Substitutions in a nanobody designed against a Streptomyces DUF4873 protein

The starting design is a 121-residue nanobody that sits across a helix and a neighboring strand of its target, a DUF4873 domain-containing protein from Streptomyces.

Target sequence: MGRYNEQATMLIDGVAYPVHAKLEGYFESEETQSFSGKSRVRGHPVWGGTVQTNAQDLTWTIHNAEELILRAEDGREGPFTVSDDNGEGVLRIRGNGRAPFDI

Starting nanobody: QVQLVESGGGSVQAGGSLRLSCAASGVTSLIIIMGWFRQAPGKQREFVAAISFLFDTLYYADSVKGRFTITRDNAKNTMYLQMDSLKPEDTAVYYCNALVKISSKRRVNYWGQGTQVTVSS

In silico complex, binder last:
């Protein structure tokens, strides 16, 4: 299981906003058939956690967004969706593709 | 056609209260979020409060927290803004907005006409 607990950038339709991200992630395991029987291969990435921002006024922008991307400090990016919002600038997010950090 | 109609604006002395309403008609699709914005003369339109239908969460601008309360009546497709402890700096035209999902890939913002709120010293 990988973890990320650092500064990051939230891209809302390409516009950058500073956030603090606390993320966890892993690859699902999948079974496949081989000559020697079952084997396990790396499945899809599962990642998510929270992002914290100072800006309450981003609510409208986020709800209108067609694309949400999280950019880690090293520049890697991963798409995500918002699964919950506490109304105080903390968003719970779910990854929607590759993770932007080592998992 | 989706239409938003604001009401409840008017004049009040500082410390007073007003209740704004935003009635949505013609809505046959999913409302994602509804909210209030305001614009004072010579200033940019600014966010006031919103209610997310996706997260069932309320949002308030810092300048109105503790004084304004947003609620909704799902049966009437109506959103309300209770404004208490009004200050002269709350004077503005207040606009209602609804973001509606009209298809799997298309969302449209609808705006009301605005209602004037005037707070006298």
């Amino acid at each position: 299981m990988g973890r990320y607990n650092e500064q990051a950038t939230m891209l809302i339709d390409g516009v950058a906003y500073p956030v603090h991200a606390k993320l966890e992630g892993y690859f699902e395991s999948e079974e496949t058939q081989s000559f020697s029987g079952k084997s396990r291969v790396r499945g899809h990435p599962v990642w998510g956690g929270t992002v914290q921002t100072n800006a309450q006024d981003l609510t409208w922008t986020i709800h209108n967004a067609e694309e949400l991307i999280l950019r880690a400090e090293d520049g890697r990016e991963g798409p995500f969706t918002v699964s919950d919002d506490n109304g105080e600038g903390v968003l719970r997010i779910r990854g929607n593709g590759r993770a932007p950090f080592d998992i | 056609q989706v239409q938003l109609v604001e009401s409840g604006g008017g004049s009040v002395q500082a410390g007073g209260s007003l209740r704004l309403s935003c009635a949505a008609s013609g809505v046959t699709s999913l409302i994602i979020i509804m909210g209030w914005f305001r614009q004072a003369p010579g200033k940019q339109r600014e966010f006031v409060a919103a209610i997310s239908f996706l997260f069932d969460t309320l949002y308030y601008a810092d300048s109105v927290k503790g004084r304004f309360t947003i609620t909704r009546d799902n049966a009437k497709n109506t959103m309300y803004l209770q404004m208490d402890s009004l200050k002269p700096e709350d004077t503005a035209v207040y606009y209602c907005n609804a973001l509606v999902k009209i298809s799997s890939k298309r969302r449209v913002n609808y705006w009301g006409q605005g209602t004037q709120v005037t707070v006298s010293s």

Every structure and outcome here comes from computation, with nothing measured in an assay. Numbering runs sequentially along each chain and follows no antibody scheme.

The target helix presents Trp60 and His63. The binder's Ile33, Phe37, Ala50 and Asn97 surround the tryptophan, while its Ile33, Ser52, Leu54, Phe55, Tyr59 and Leu99 gather around the histidine. CDR2 also reaches the target strand from Val82 to Asp85. Each candidate is made from, and compared with, the best design so far, which I call the parent.

Judged against the parent, T57K with N109Q confers improved predicted binding. In CDR2, Thr57 hydrogen-bonds to the backbone of target Asp85, whereas Lys57 forms a salt bridge with target Asp84. In CDR3, Gln109 gives up the asparagine's hydrogen bond to target Asn64. Binder Ile32 also picks up target His63. A positive charge beside an acidic strand is a plausible benefit, though neither substitution is tested alone. Both carry forward.

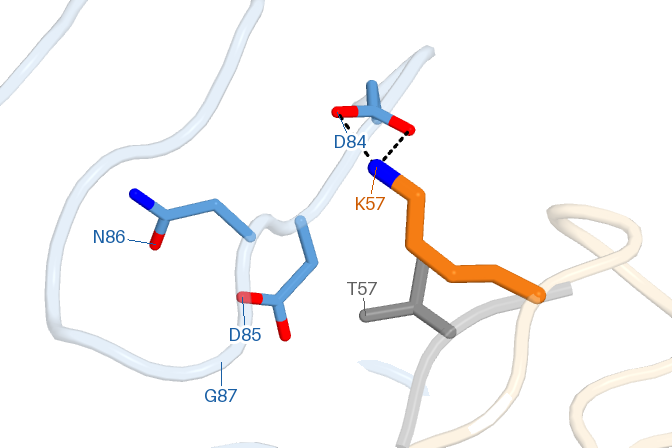
T57K beside target Asp84 and Asp85, with the old side chain in gray, the new one in orange and target residues in blue. In every panel, a dashed line is a polar contact in that particular model; some don't hold up in repeat predictions, and the text doesn't count them.

What I33L does to predicted binding is leave it about as is. This CDR1 side chain keeps target Trp60 and His63 and adds target Thr59, which binder Tyr59 lets go. Similar hydrophobic residues seem interchangeable in this setting, and the parent stays.

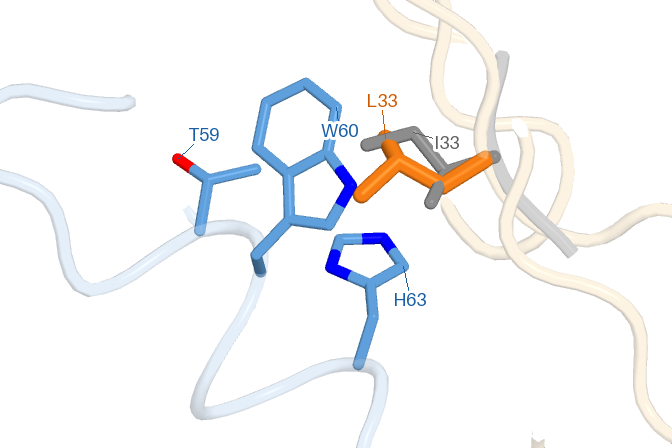
I33L with target Thr59, Trp60 and His63.

L99P with R106P probably impairs binding, going by the prediction. Both lie in CDR3. Position 99 trades target His63 for Trp60, while position 106 still only grazes target Glu66. New polar contacts, including a salt bridge from binder Lys101 to that glutamate, do not compensate. Thinner packing on the histidine or the prolines' backbone constraints could be responsible. Neither is kept.

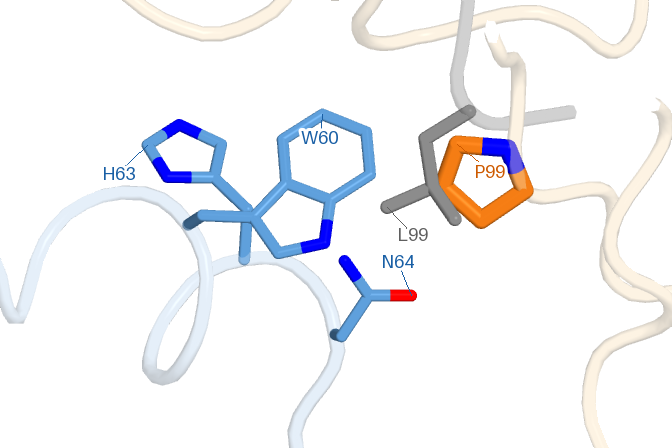
L99P with target Trp60, His63 and Asn64.

Our calculations indicate that L54G strongly disfavors complex formation. Leu54 in CDR2 rests against target His63, and with glycine there the nanobody has no reliable placement. Removing the side chain likely uncovers the histidine and loosens the loop, so the leucine stays.

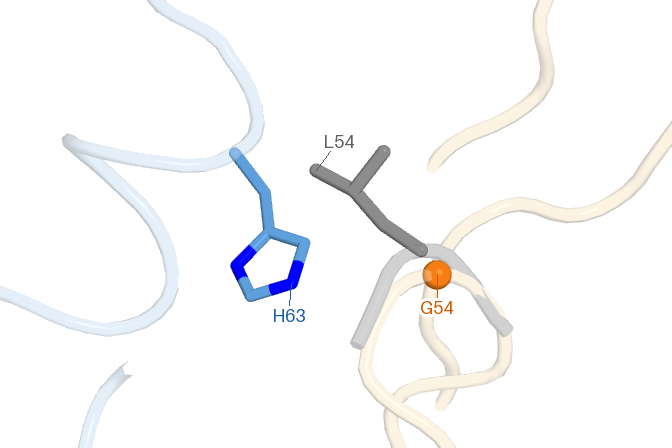
L54G next to target His63.

Relative to the parent, I32H with G35F in CDR1 confers diminished predicted binding. His32 replaces packing against target His63 with a hydrogen bond to its backbone. Phe35 presses on target Trp60, which the glycine hardly reaches, but binder Ile33, Phe37 and Ala50 all lose that tryptophan. The added ring may crowd an existing pocket. The pair is dropped.

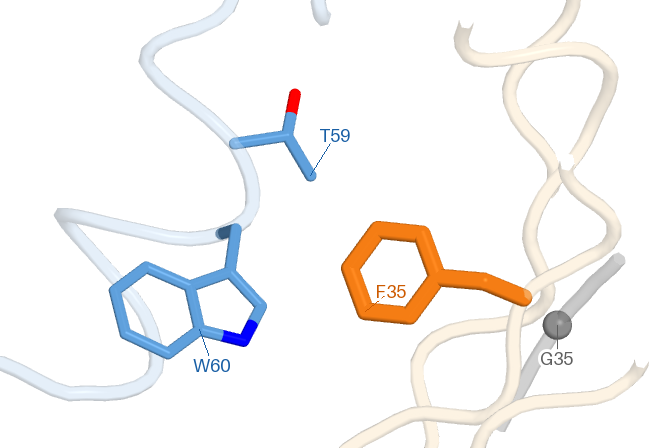
G35F with target Thr59 and Trp60.

What I33F and L99H together do to modelled binding is weaken it sharply. In the parent, both aliphatic side chains touch target His63, with Ile33 also on target Trp60 and Leu99 on target Asn64. The candidate gives no dependable structure, so it is only an inference that rigid rings fit poorly this close to the helix. The parent stands.

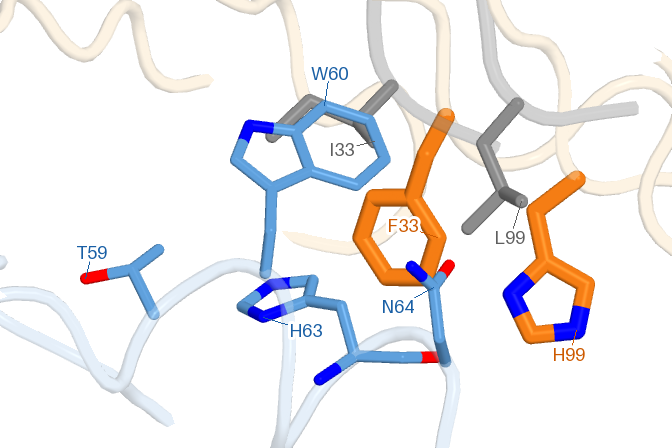
I33F and L99H around target Trp60, His63 and Asn64.

I32L with K57Q probably impairs binding, and by a large computed margin. Binder Ile32 lies against target His63, and Lys57 pairs with target Asp84. Neutral glutamine cannot preserve a salt bridge, but the candidate's position on the target is uncertain and the leucine may share the blame. Both are discarded.

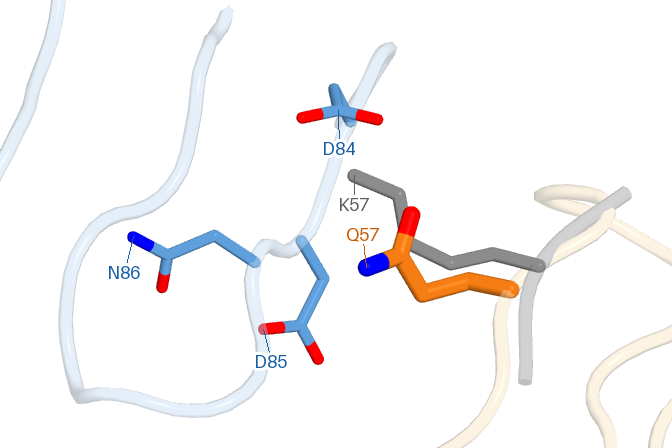
K57Q near target Asp84, Asp85 and Asn86.

The calculations have F55L with Y59I heavily disfavoring the complex. In the parent's CDR2, Phe55 spans target His63 and the strand from Val82 to Asp85. Tyr59 covers target Thr59, Asp85 and Gly87 and hydrogen-bonds to the Asp85 backbone. Smaller aliphatic residues presumably cannot cover the same surface. No credible arrangement emerges, and the pair is rejected.

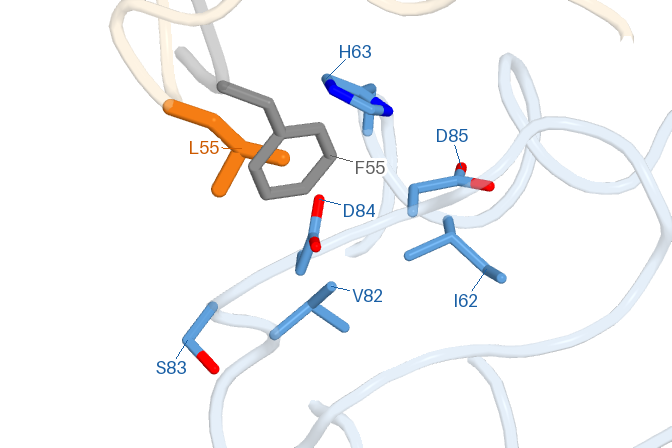
F55L with target Ile62, His63 and Val82 through Asp85.

Compared with the parent, F55M alone confers greatly diminished predicted binding. Again the nanobody cannot be placed with confidence, and this time position 55 is isolated. Methionine is hydrophobic but flexible, which suggests that bridging helix and strand depends on the phenyl ring's shape. Phe55 remains.

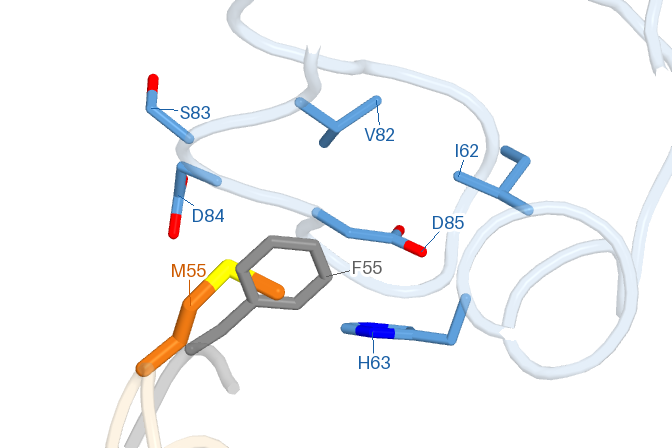
F55M with target Ile62, His63 and Val82 through Asp85.

What L99I with V108E does to predicted binding is strengthen it. Ile99 retains the leucine's contacts with target His63 and Asn64 and adds Trp60. Glu108 just brushes target Asn64, where valine has no consistent contact, and binder Arg107 gains a backbone hydrogen bond to target Glu66. Branching nearer the backbone may fit position 99 to the helix, though the credit belongs to the CDR3 pair. This becomes the parent.

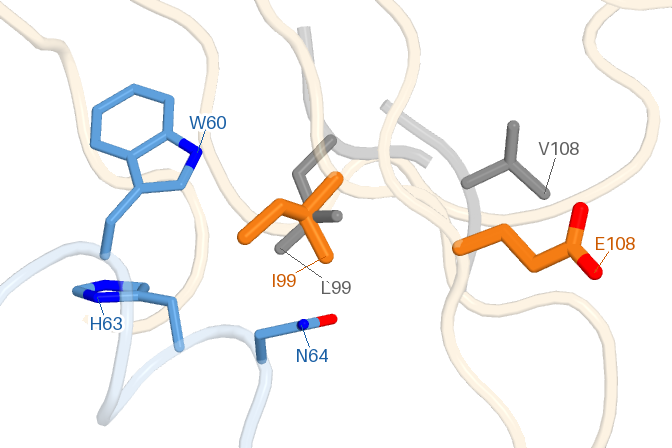
L99I and V108E with target Trp60, His63 and Asn64.

K57Y probably impairs binding severely, according to the prediction. It removes the salt bridge to target Asp84 and leaves no trustworthy binding geometry. Charge loss may not be the whole story, since the starting design docks with neutral threonine here; tyrosine's bulk could also interfere. Lys57 is retained.

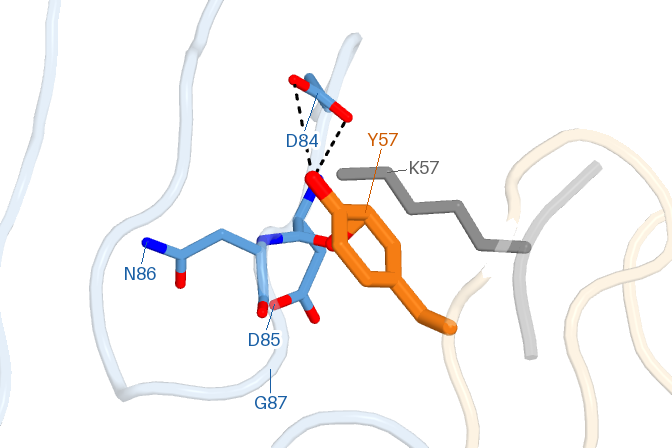
K57Y beside target Asp84 through Gly87.

Our calculations indicate that G35S favors complex formation. Like the glycine, Ser35 only skims target Trp60. Around it, binder Ile33, Phe47 and Ala50 lose that tryptophan, Gln109 gains it, and framework Phe47 settles on target Asp57. These exchanges do not clearly explain the gain, although a small residue seems to suit the site better than phenylalanine. Ser35 carries forward.

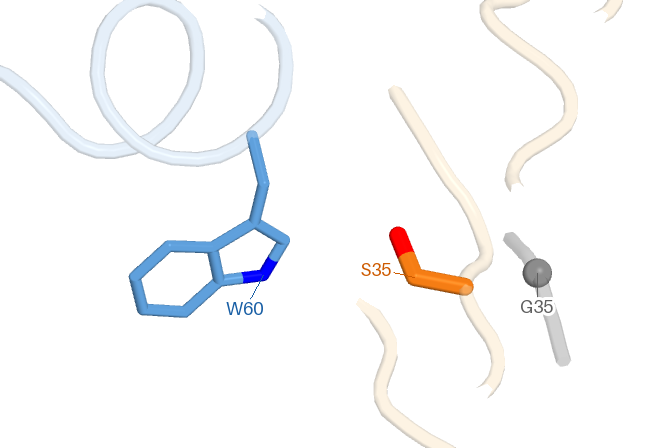
G35S next to target Trp60.

Judged against the parent, F55W with Q109L confers much poorer predicted binding. The substitutions alter the ring between target His63 and the strand, along with the glutamine now resting on target Trp60. No reliable complex results. Tryptophan may be too large for position 55, but the leucine's effect cannot be separated out. Neither is adopted.

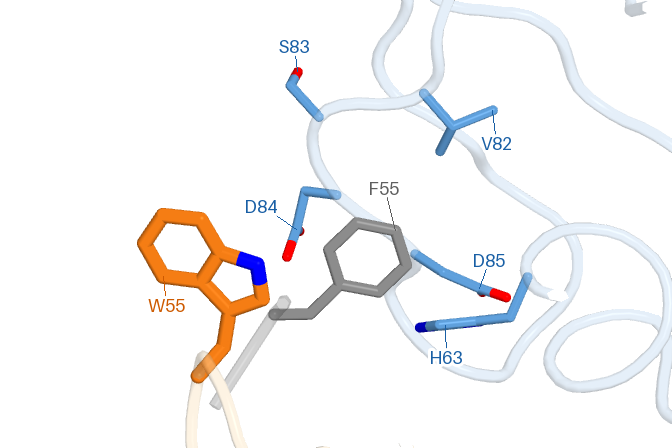
F55W laid onto the parent's pose, with target His63 and Val82 through Asp85.

The expected effect of L54F with Y59W on binding is to weaken it greatly. Both enlarge CDR2 contact residues, Leu54 on target His63 and Tyr59 on target Thr59, Asp85 and Gly87, and the tyrosine hydroxyl disappears. Crowding is a reasonable guess, though the structure is too uncertain to show it. The parent is unchanged.

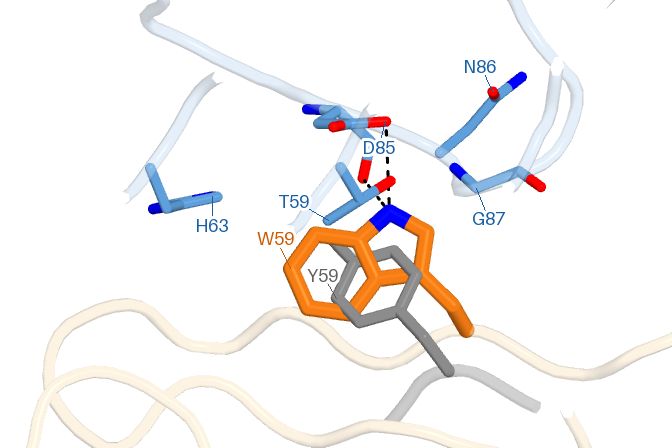
Y59W among target Thr59, His63, Asp85 and Gly87.

I33L with V100L probably improves binding, as modelled. In this parent, Ile33 touches only target His63, and Leu33 recovers Trp60 as well. Position 100 in CDR3 has no lasting target contact either way. I33L is neutral in the earlier setting, so it may help only once the tryptophan contact has been lost, or Leu100 may act indirectly. Both join the parent.

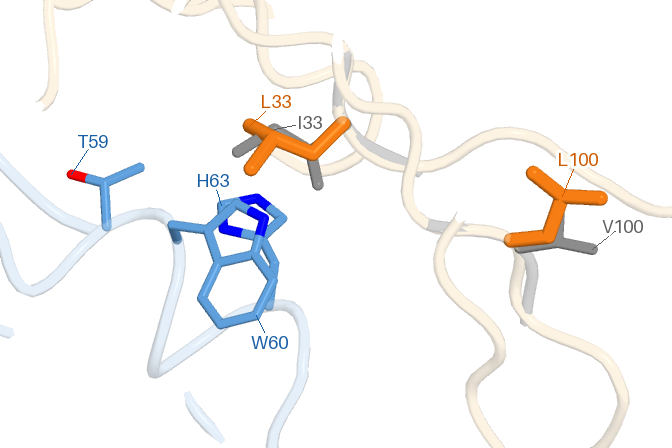
I33L and V100L, shown with target Thr59, Trp60 and His63.

By our calculations, S29Y with L58P is roughly neutral toward complex formation. Neither position, in CDR1 and CDR2 respectively, engages the target steadily before or after, which may be why such drastic changes are tolerated. They are not carried forward.

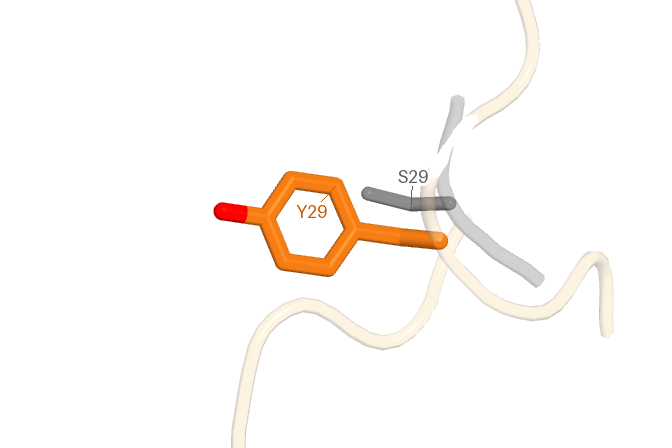
S29Y, with no target residue close enough to draw.

Set against the parent, F53L with S103T confers essentially no change in predicted binding. Position 53 in CDR2 and position 103 in CDR3 both stay off the interface. Phe53 lies between two contact residues, yet its own ring appears dispensable. The parent stays.

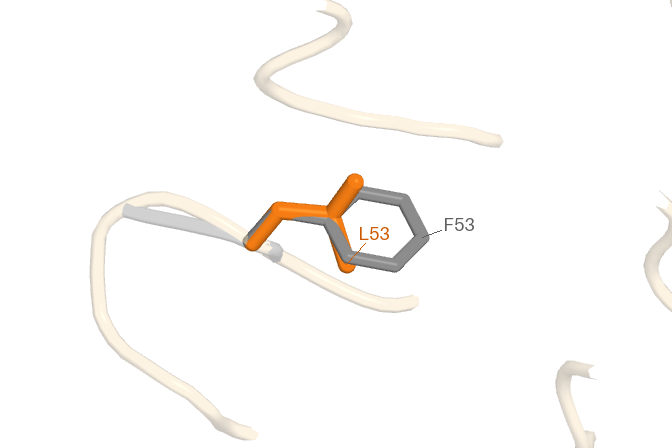
F53L, with no target residue within drawing range.

What L30P with F53L does to computed binding is leave it much the same. Position 30 in CDR1, like 53, makes no regular target contact with either side chain. Binder Arg107 stops packing against target Glu66 at no evident cost. These substitutions are also left behind.

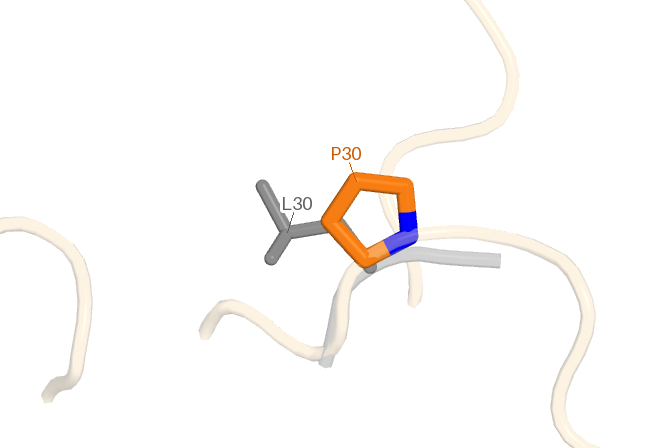
L30P, with no target residue near enough to show.

S52P with K105V probably impairs binding, with a large predicted loss. Ser52 in CDR2 hydrogen-bonds to target His63, while Lys105 in CDR3 only grazes target Glu66. Proline removes the hydroxyl and constrains the loop, making it the likelier culprit, but the pair yields no convincing structure to check. It is rejected.

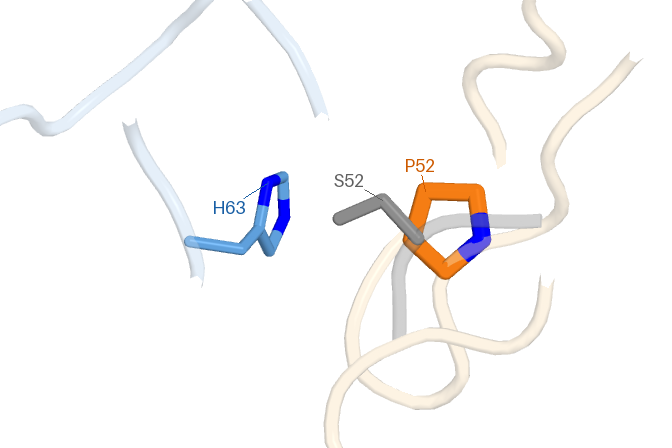
S52P laid onto the parent's pose beside target His63.

The best design overall carries I33L, G35S, T57K, L99I, V100L, V108E and N109Q. It is predicted to bind far better than the start, with a confidently modelled interface.

Final nanobody: QVQLVESGGGSVQAGGSLRLSCAASGVTSLIILMSWFRQAPGKQREFVAAISFLFDKLYYADSVKGRFTITRDNAKNTMYLQMDSLKPEDTAVYYCNAILKISSKRREQYWGQGTQVTVSS

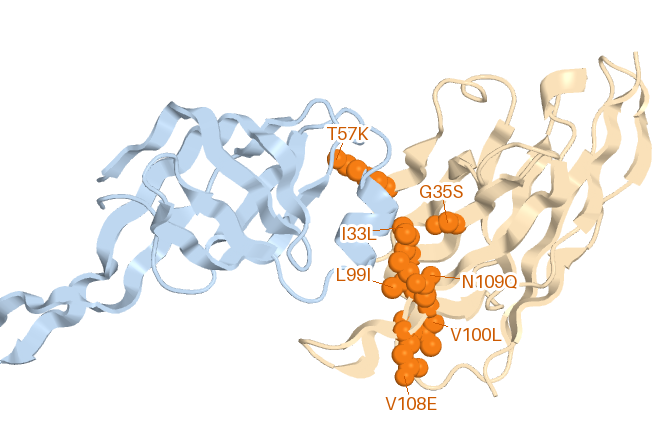
The final complex, with the target in pale blue, the binder in pale orange and side chains that differ from the start as orange spheres.

For this target, the predictions favor close, moderately sized packing around Trp60 and His63 of its helix. Binder Leu33 and Ile99 each touch both. Binder Phe37, Asn97 and Gln109 add to the tryptophan's surroundings, with a small serine at 35 nearby. The histidine takes aliphatic packing from binder Ile32 and Leu54, a hydrogen bond from Ser52 and another to its backbone from Arg107. Along the target strand, the preferred binder residues are phenylalanine at 55 to bridge to the helix, lysine at 57 to pair with target Asp84, and tyrosine at 59 to pack and hydrogen-bond at target Asp85.

The predictions argue most directly against stripping the side chain from binder Leu54, exchanging Phe55 for a flexible chain or putting a bulky neutral ring in place of Lys57. Paired substitutions also caution against rings at 33, 35 and 99, resizing the aromatics at 55 and 59, and proline at 52 or 99. Binder positions 29, 30, 53, 58 and 103 tolerate the changes tried but offer no predicted gain.